The target is shikimate kinase from Lentibacillus, an enzyme of the pathway that makes aromatic amino acids. The binder is a small helical protein of 88 residues.

Target sequence: MRCIYLIGFMGSGKTTVAKETGQLLGWRVIDLDQEIEERFGRISDIFKRKGEHAFRCFESEVLEAVRGDDIIVSTGGGIVENKKNVDYMNYNGYVIHLQASFKEISKRLKNDTDRPLWNNGQKKQRELYTKRLSLYHQAAHFNLSTDCQTPEEIACQIAKLSKSFE

Starting design: NVNPEALKEIKGRLKGPKLKKFDEIIKNVAEVNLPEEQKIQILNGFAKKFLVKQLGFDPKDPKFKDLVKAMMVLFLKEFEKAQEKLKQ

Modelled complex:
């Protein structure tokens, strides 16, 4: 199965890079957060009404429902919290971590109010980032820095690497 | 520094179409527009996938880390040659 999973912290540009890469390769593009929302409702409402554990179960369910070849999947920032998701992605495709510095993430998310795990104060924001960064490094086959690069440049790099993904 | 048994096991399986795939990975990574340090990290990711998908090694085997290190020795040797060739 030729599948690319993009992982990375919220605000790292996963969705934009997935769209650009899909256009370059002629591959299907799937946004897992969008798939979760289509099936289960808004992510913020899921967290409020059913809690994070329920959301992680829905996330795994949607991840494992992805089928076919020549797919690029944009994942949610917390998908790496469940080791079973990491094992699934590593077996079924190539995991690419889009790494943005904390400074860039903070800049991009300054006024974003629709991210329940981010809007808990700056100390908790840095704690979440640091924990997640370790998980992304453990999960990924490749790490690509997004600092000082456009989404188009990153997509081009991914497209060239994908020649070897058979 | 490198487990000689791990290297022997890899070399025993690295033949025919698998050797062609090995060479293709190195060429494609050498040609990517990225700093060399990032290319080396990318080769490590390919080493893990190649050992499992192409050579049939078990990623849960306690010796898998030794196999990755040995695979990287082979990748880096050929990567250096490929980088030299691109400068010509």
């Amino acid at each position: 199965m030729r599948c690319i999973y993009l992982i990375g912290f919220m605000g790292s540009g996963k969705t934009t890079v997935a769209k650009e890469t899909g256009q370059l390769l002629g591959w299907r593009v799937i946004d897992l957060d969008q798939e979760i929302e289509e099936r289960f409702g808004r992510i913020s409402d899921i967290f409020k009404r059913k809690g994070e554990h329920a959301f992680r179960c829905f996330e795994s369910e949607v991840l494992e429902a992805v089928r076919g070849d020549d797919i690029i999947v944009s994942t949610g920032g917390g998908i790496v919290e469940n080791k079973k998701n990491v094992d699934y992605m590593n077996y079924n495709g190539y995991v690419i971590h889009l790494q943005a510095s904390f400074k860039e993430i903070s800049k991009r998310l300054k006024n974003d109010t629709d991210r329940p795990l981010w809007n808990n104060g700056q100390k908790k924001q840095r704690e979440l980032y640091t924990k997640r960064l370790s998980l992304y490094h453990q999960a990924a086959h490749f790490n690509l820095s997004t600092d000082c690069q456009t989404p188009e440049e990153i997509a081009c790099q991914i497209a060239k690497l994908s020649k070897s993904f058979e | 520094n490198v487990n000689p048994e791990a290297l022997k096991e890899i070399k025993g399986r690295l033949k025919g179409p698998k050797l062609k795939k090995f060479d293709e990975i190195i060429k494609n990574v050498a040609e990517v527009n990225l700093p060399e340090e990032q290319k080396i990290q990318i080769l490590n990711g390919f080493a893990k996938k190649f050992l499992v998908k192409q050579l049939g090694f078990d990623p849960k085997d306690p010796k898998f880390k030794d196999l990755v290190k040995a695979m990287m020795v082979l990748f880096l040797k050929e990567f250096e040659k490929a980088q030299e060739k691109l400068k010509q």

The binder sits against two neighboring parts of the target: the helix near the end of its chain, from Q157 to F165, and a patch formed by N90 to Y94 and the strand residues F142 to S145. Helix 2 of the binder runs along the first. There K21 forms a salt bridge with the target's E166, and N28 hydrogen-bonds to S164. A loop follows, where V32 and L34 rest on Q157 and the backbone of N33 hydrogen-bonds to that same residue. Helix 3 then supplies I42, against F142 and L161; F46, against Y94, F142, S164 and F165; and two lysines, K49 and K53, whose side chains hydrogen-bond to the target's backbone.

Every structure here is a model, and every verdict on binding comes from computation, not from an experiment. Each mutant is compared with the best design so far, the baseline.

### L34M

L34 is in the loop between helices 2 and 3, where its side chain lies against the target's Q157. The replacement swaps one greasy side chain for a longer, more flexible one.

The calculation favors it, and L34M joins the baseline. M34 still rests on Q157, so the contacts themselves don't explain the gain. Methionine's flexibility may let it fit the long glutamine side chain more closely.

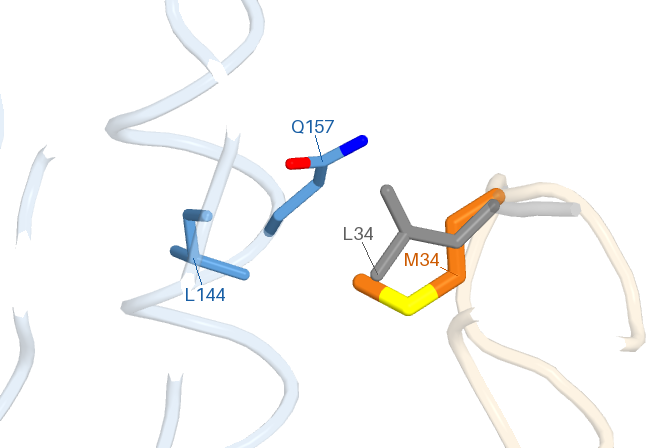
L34M beside the target's L144 and Q157, with the old side chain in gray, the new one in orange and the target's residues in blue. These views use one predicted model apiece and draw its polar contacts as dashes; a bond that most other predictions lack is treated as absent in the text.

### E31Q + N33H

E31, late in helix 2, lightly touches the target's K160. N33, in the loop, bonds to Q157 through its backbone.

Together these replacements are predicted to be harmless but no help, so the baseline stays. Q31 loses its steady contact, while H33 keeps the backbone hydrogen bond, as a bond that doesn't use the side chain plausibly would. N28 also gains a hydrogen bond to the backbone of K160.

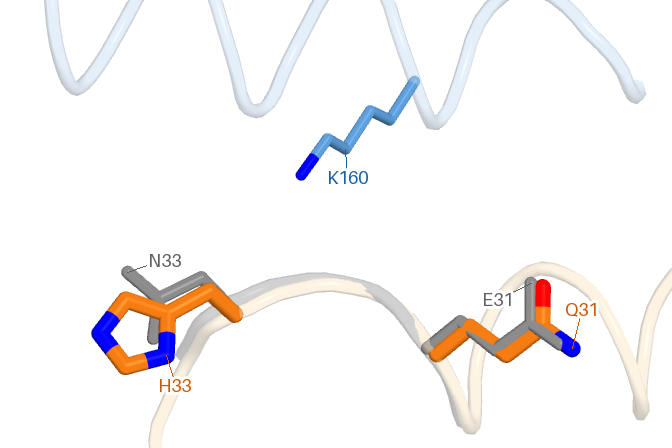
E31Q and N33H, with the target's K160.

### E31R + F46Q

E31 again makes its light contact with K160. F46, in the middle of helix 3, sits among the target's Y94, F142, S164 and F165.

The modelled interface deteriorates badly, and the baseline is kept. The model no longer places the complex with any assurance, so no new contacts can be read. Two causes are plausible and can't be separated: arginine brings a positive charge toward a lysine, and glutamine puts a polar group where an aromatic ring was.

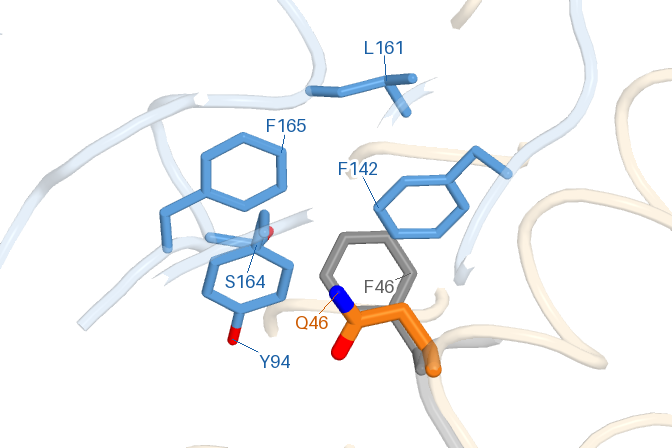
F46Q laid onto the earlier design's pose, near the target's Y94, F142, L161, S164 and F165.

### K21H + V29Y

K21, early in helix 2, now only brushes S164, F165 and E166 at the end of the target's helix. V29, further along, lightly meets L161.

This mutant is strongly disfavored by the calculation and isn't carried forward. Its pose is too uncertain to show what H21 or Y29 would touch. Tyrosine is much bulkier than valine and may not fit, but the pair leaves the blame unassigned.

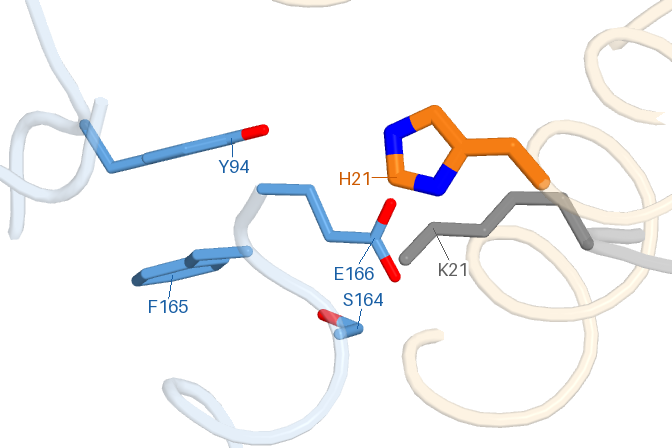
K21H near the target's Y94, S164, F165 and E166.

### E24Q + M34T

E24, in helix 2, makes slight contact with K163 and S164. M34 is the methionine already adopted, resting on Q157.

The pair is predicted to be very harmful, and the baseline stands. Q24 still grazes S164, but T34 has no steady contact with the target, and a new contact between F46 and L161 doesn't make up for it. Threonine is probably too short to cover Q157 as methionine does, though E24Q may share the cost.

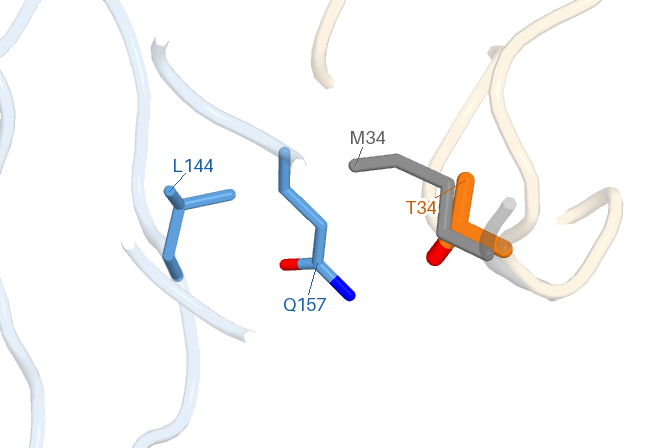
M34T with the target's L144 and Q157.

### Q54N

Q54 lies toward the end of helix 3, where it only just reaches the target's E166. Asparagine has the same amide group on a shorter side chain.

The calculation neither favors nor disfavors the change, and the baseline is unchanged. N54 loses that faint contact. So little was there to begin with that its loss would be expected to matter little.

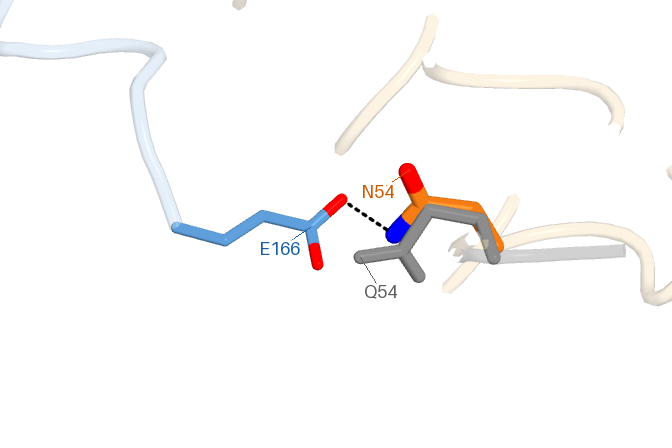
Q54N beside the target's E166.

### N28L + K53Y

N28 is in helix 2, hydrogen-bonded to S164. K53, in helix 3, reaches the backbone of the target's Y91 with its side chain.

The modelled interface becomes far worse, so neither replacement is kept. No trustworthy pose emerges. Leucine can't make a side-chain hydrogen bond to S164, which may be part of the trouble; K53Y, tried alongside it, may be another part.

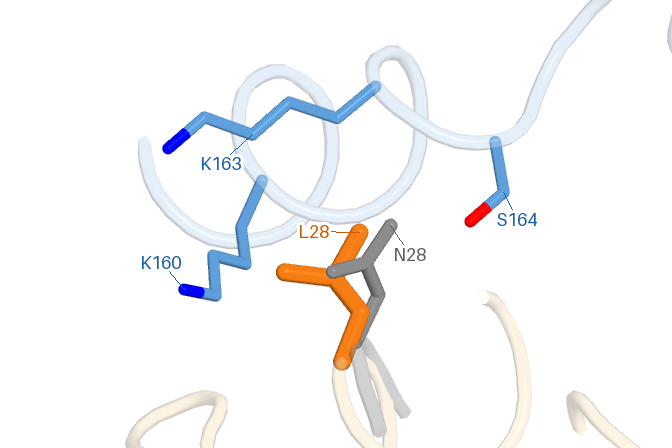
N28L laid onto the earlier design's pose, near the target's K160, K163 and S164.

### Q41V

Q41 opens onto the target's N143 from helix 3, with only a light touch. Valine is smaller and has no polar group.

Predicted to be harmful, the replacement is left out of the baseline. V41 has no steady contact, even though E31 now meets K160 and F46 meets L161. Losing a polar partner for N143 may contribute, but the contacts as a whole don't account for the result.

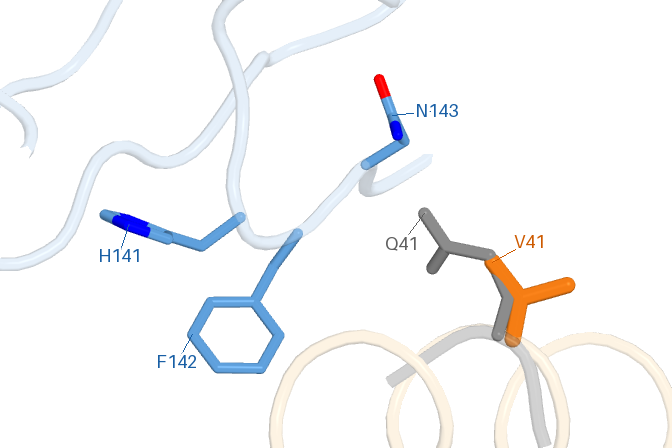
Q41V near the target's H141, F142 and N143.

### Q38M + G45S

Q38, near the start of helix 3, hydrogen-bonds through its side chain to the backbone of N143. G45, one position before F46, lightly touches H141 and F142.

The calculation disfavors this mutant by a wide margin, and the baseline holds. Yet both new residues find contacts: M38 against L144 and S145, S45 against F142 with a hydrogen bond to the backbone of H141. Elsewhere, K49 loses its bond to N90 and K53 its bond to Y91. Adding side-chain bulk at the glycine may disturb the fit.

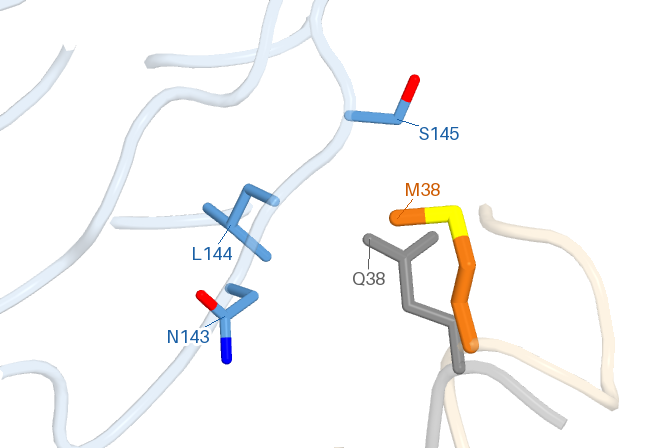
Q38M with the target's N143, L144 and S145.

### K20E + K49L

K20, in helix 2, has no steady contact with the target. K49, in helix 3, hydrogen-bonds to the backbone of N90 and G93 while its chain lies along Y94 and H141.

The modelled interface improves, and both replacements enter the baseline. E20 still touches nothing. L49 gives up the hydrogen bonds but keeps Y94 and H141 and adds F142; E31 also comes to rest on K160. Q38 and K53 each lose a backbone hydrogen bond. A greasy side chain plausibly suits the aromatic surroundings of position 49, though the two changes weren't separated.

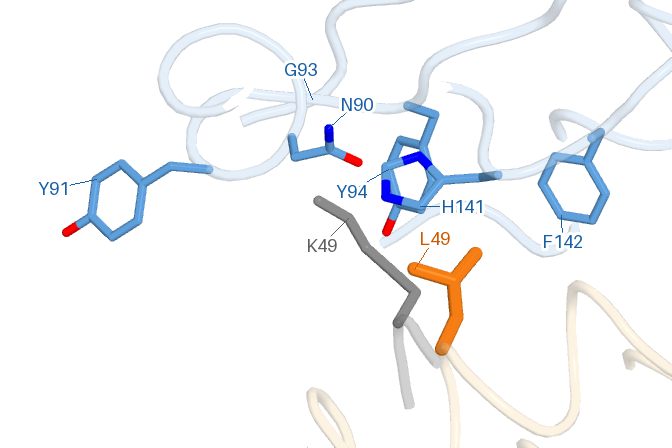
K49L with the target's N90, Y91, G93, Y94, H141 and F142.

### K21Y + F46Y

In the current baseline K21 rests on S164 and hydrogen-bonds to its backbone. F46 sits against F142, S164 and F165.

Tyrosine at both positions is predicted to be harmful, so the baseline doesn't change. Y21 reproduces the contacts of K21, and Y46 keeps those of F46 while adding a hydrogen bond to the backbone of L161. E31 loses K160. The contacts give no clear reason; the added hydroxyl at 46 may be awkward in a largely greasy spot.

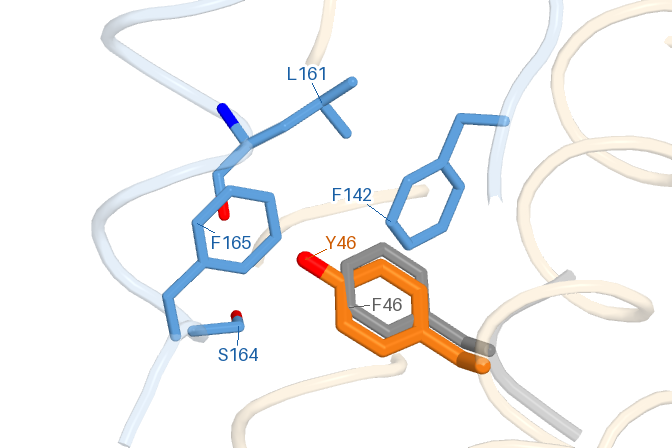
F46Y near the target's F142, L161, S164 and F165.

### I25P + F46M

I25, in helix 2, barely meets S164. F46 has the same three neighbors as before.

The outcome is a large predicted loss, and the baseline remains. The model can't settle on a pose. Proline tends to break helices, which could unsettle helix 2, but F46M was changed too and can't be cleared.

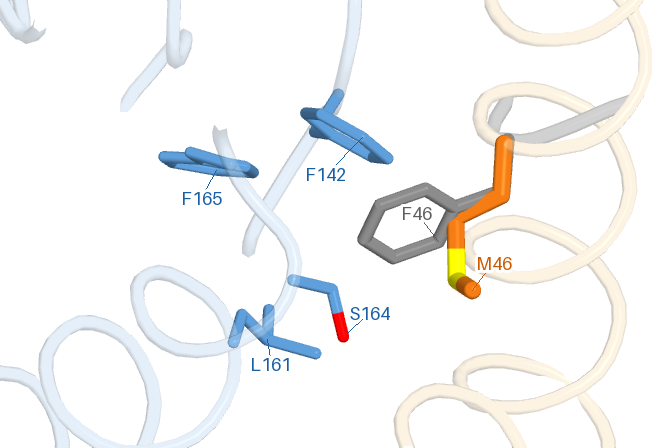
F46M laid onto the earlier design's pose, near the target's F142, L161, S164 and F165.

### E31Q + F46N

E31 now forms a salt bridge with the target's K160, and F46 still covers F142, S164 and F165.

This combination is heavily disfavored by the calculation; the baseline stays put. Again the pose is unreliable. Glutamine has no charge with which to keep the salt bridge, and asparagine is small and polar where a ring had been. Either could hurt.

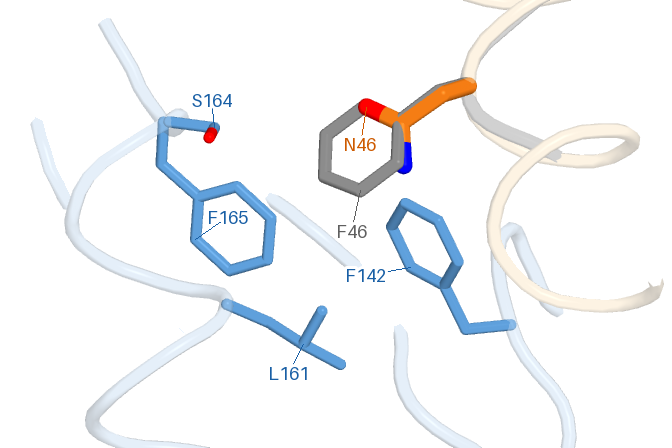
F46N laid onto the earlier design's pose, near the target's F142, L161, S164 and F165.

### F46M + L49I

F46 and L49 are neighbors on helix 3: the first faces F142, S164 and F165, the second Y94, H141 and F142. Both replacements remain greasy.

Even so, the modelled interface deteriorates, and the baseline keeps F46 and L49. M46 and I49 touch exactly the same target residues as before, so the contacts don't explain the loss. It may come from the missing aromatic ring, the altered shape at 49, or both.

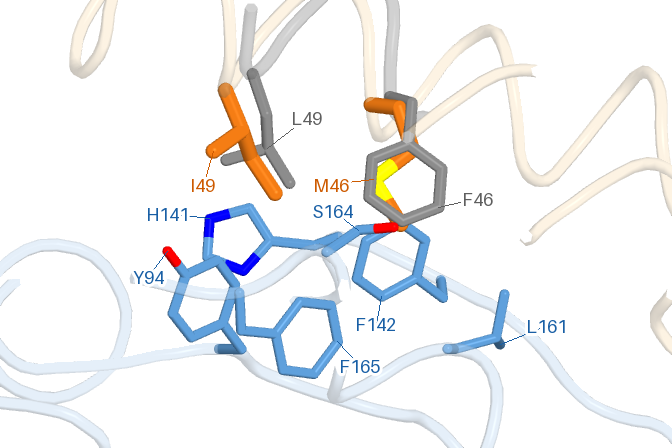
F46M and L49I with the target's Y94, H141, F142, L161, S164 and F165.

### N28T + Q54N

N28 hydrogen-bonds to S164 from helix 2. Q54 has its faint contact with E166 from helix 3.

The calculation favors the pair, and both become part of the baseline. T28 keeps the hydrogen bond to S164 and also rests on K160, L161 and S164, while N54 still only grazes E166. E31 no longer lies against K160. Threonine offers both a hydroxyl and a methyl group, which may suit this mixed surface. Q54N made no difference alone on an earlier baseline, which hints that N28T matters more, without proving it.

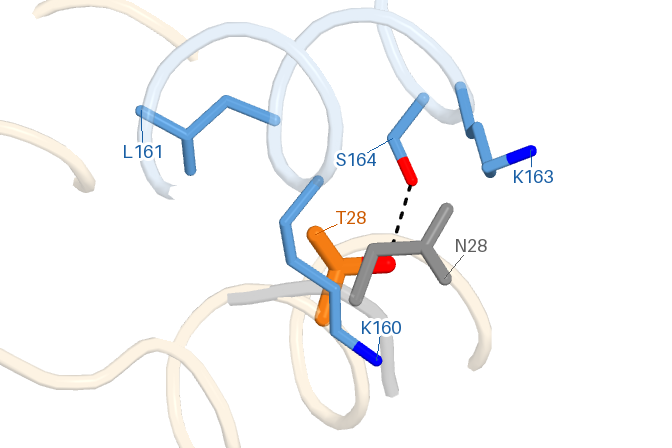
N28T with the target's K160, L161, K163 and S164.

### T28N + L49K

This mutant restores the starting residues at two positions. T28 both bonds to S164 and covers K160 and L161; L49 rests on Y94, H141 and F142.

It is predicted to be much worse, and the baseline keeps T28 and L49. N28 retains only the hydrogen bond. K49 regains its bonds to the backbone of N90 and G93 but loses F142. The extra hydrogen bonds don't seem to repay the lost greasy contact, though the share of each change is unknown.

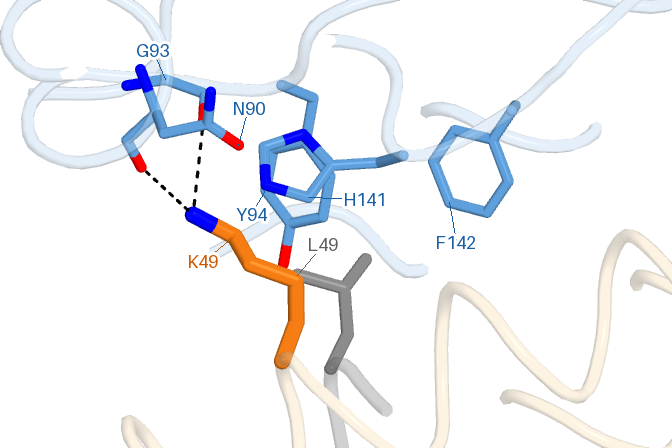
L49K with the target's N90, G93, Y94, H141 and F142.

### F46P + L49F

F46 and L49 are changed together once more, with their contacts as before.

The modelled interface deteriorates severely, and neither replacement is adopted. P46 keeps only F142. F49 holds its old neighbors and adds F165, but the whole pose shifts: M34 moves onto Q99, N143 and S145, while K21 and T28 lose their hydrogen bonds to S164. Proline inside a helix is a likely source of disruption, though F49's bulk may add to it.

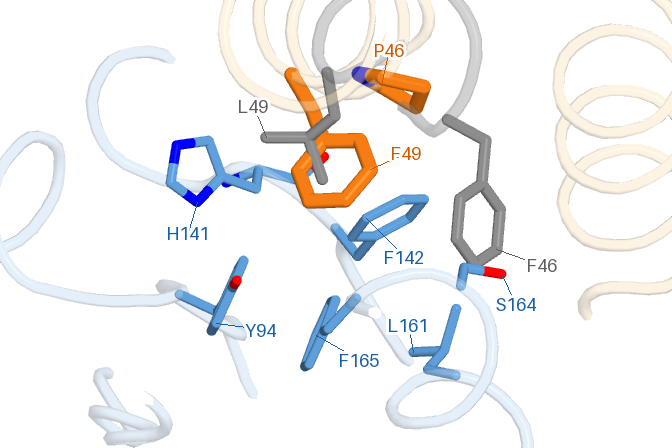
F46P and L49F with the target's Y94, H141, F142, L161, S164 and F165.

### G45E + F46M

G45 only skims H141 and F142, and F46 holds its usual place beside it.

The pair is disfavored by the calculation, so the baseline is retained. E45 gains plenty: contact with F142 and hydrogen bonds to both the side chain and backbone of N143. M46 keeps F142 and F165 and adds L161, but loses S164, and I42 loses F142. More contacts don't bring a better prediction here, and the reason isn't clear from them; the missing ring at 46 is one possibility.

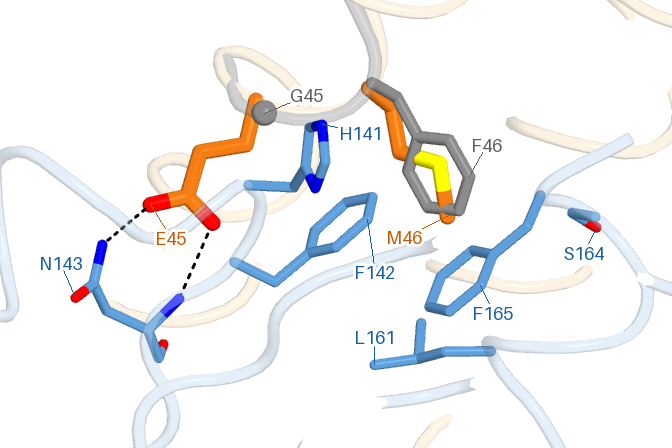
G45E and F46M with the target's H141, F142, N143, L161, S164 and F165.

### The best design, and what this target wants

The overall best is the baseline carrying L34M, K20E, K49L, N28T and Q54N. It is predicted to be far better than the starting design, with a confidently modelled interface.

Final design: NVNPEALKEIKGRLKGPKLEKFDEIIKTVAEVNMPEEQKIQILNGFAKLFLVKNLGFDPKDPKFKDLVKAMMVLFLKEFEKAQEKLKQ

The predictions favor a binder that covers the greasy parts of this site and places a few polar groups around them. Position 46 is central: phenylalanine sits against F142, S164 and F165, and every mutant that replaced it, whether with a polar residue, methionine, tyrosine or proline, came out worse. Each also carried a second change, so the case is consistent rather than proven. At 49, beside Y94, H141 and F142, leucine looks better than lysine, isoleucine or phenylalanine, with the same caution.

On helix 2, position 28 appears to want a small side chain that can hydrogen-bond to S164 and also cover K160 and L161, as threonine does. A negative charge at 31 can pair with K160, although its loss was tolerated in one early mutant. K21 and E24 add hydrogen bonds to S164 in the final model. In the loop, methionine at 34 is favored over leucine for resting on Q157, and threonine there looks too short.

What to avoid, as far as the predictions go, is proline within the helices, polar side chains at 46, and trading greasy contact at 49 for hydrogen bonds. Extra bulk at G45 brought new contacts but no predicted benefit in either pair that tried it. Counting contacts isn't enough: several mutants kept or gained them and still fared worse.

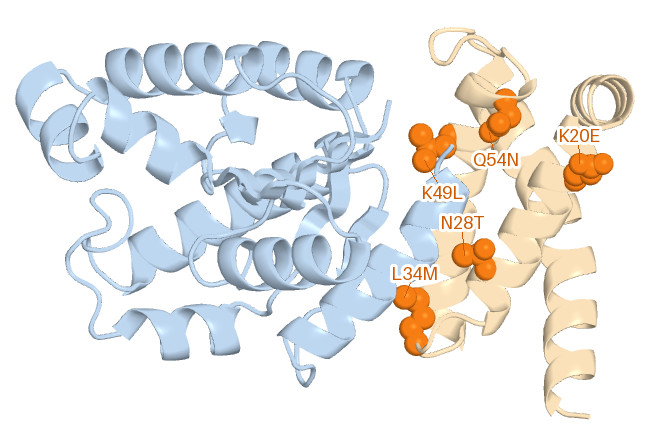
The whole final complex, with the target in pale blue, the binder in pale orange and the side chains that differ from the start as orange spheres.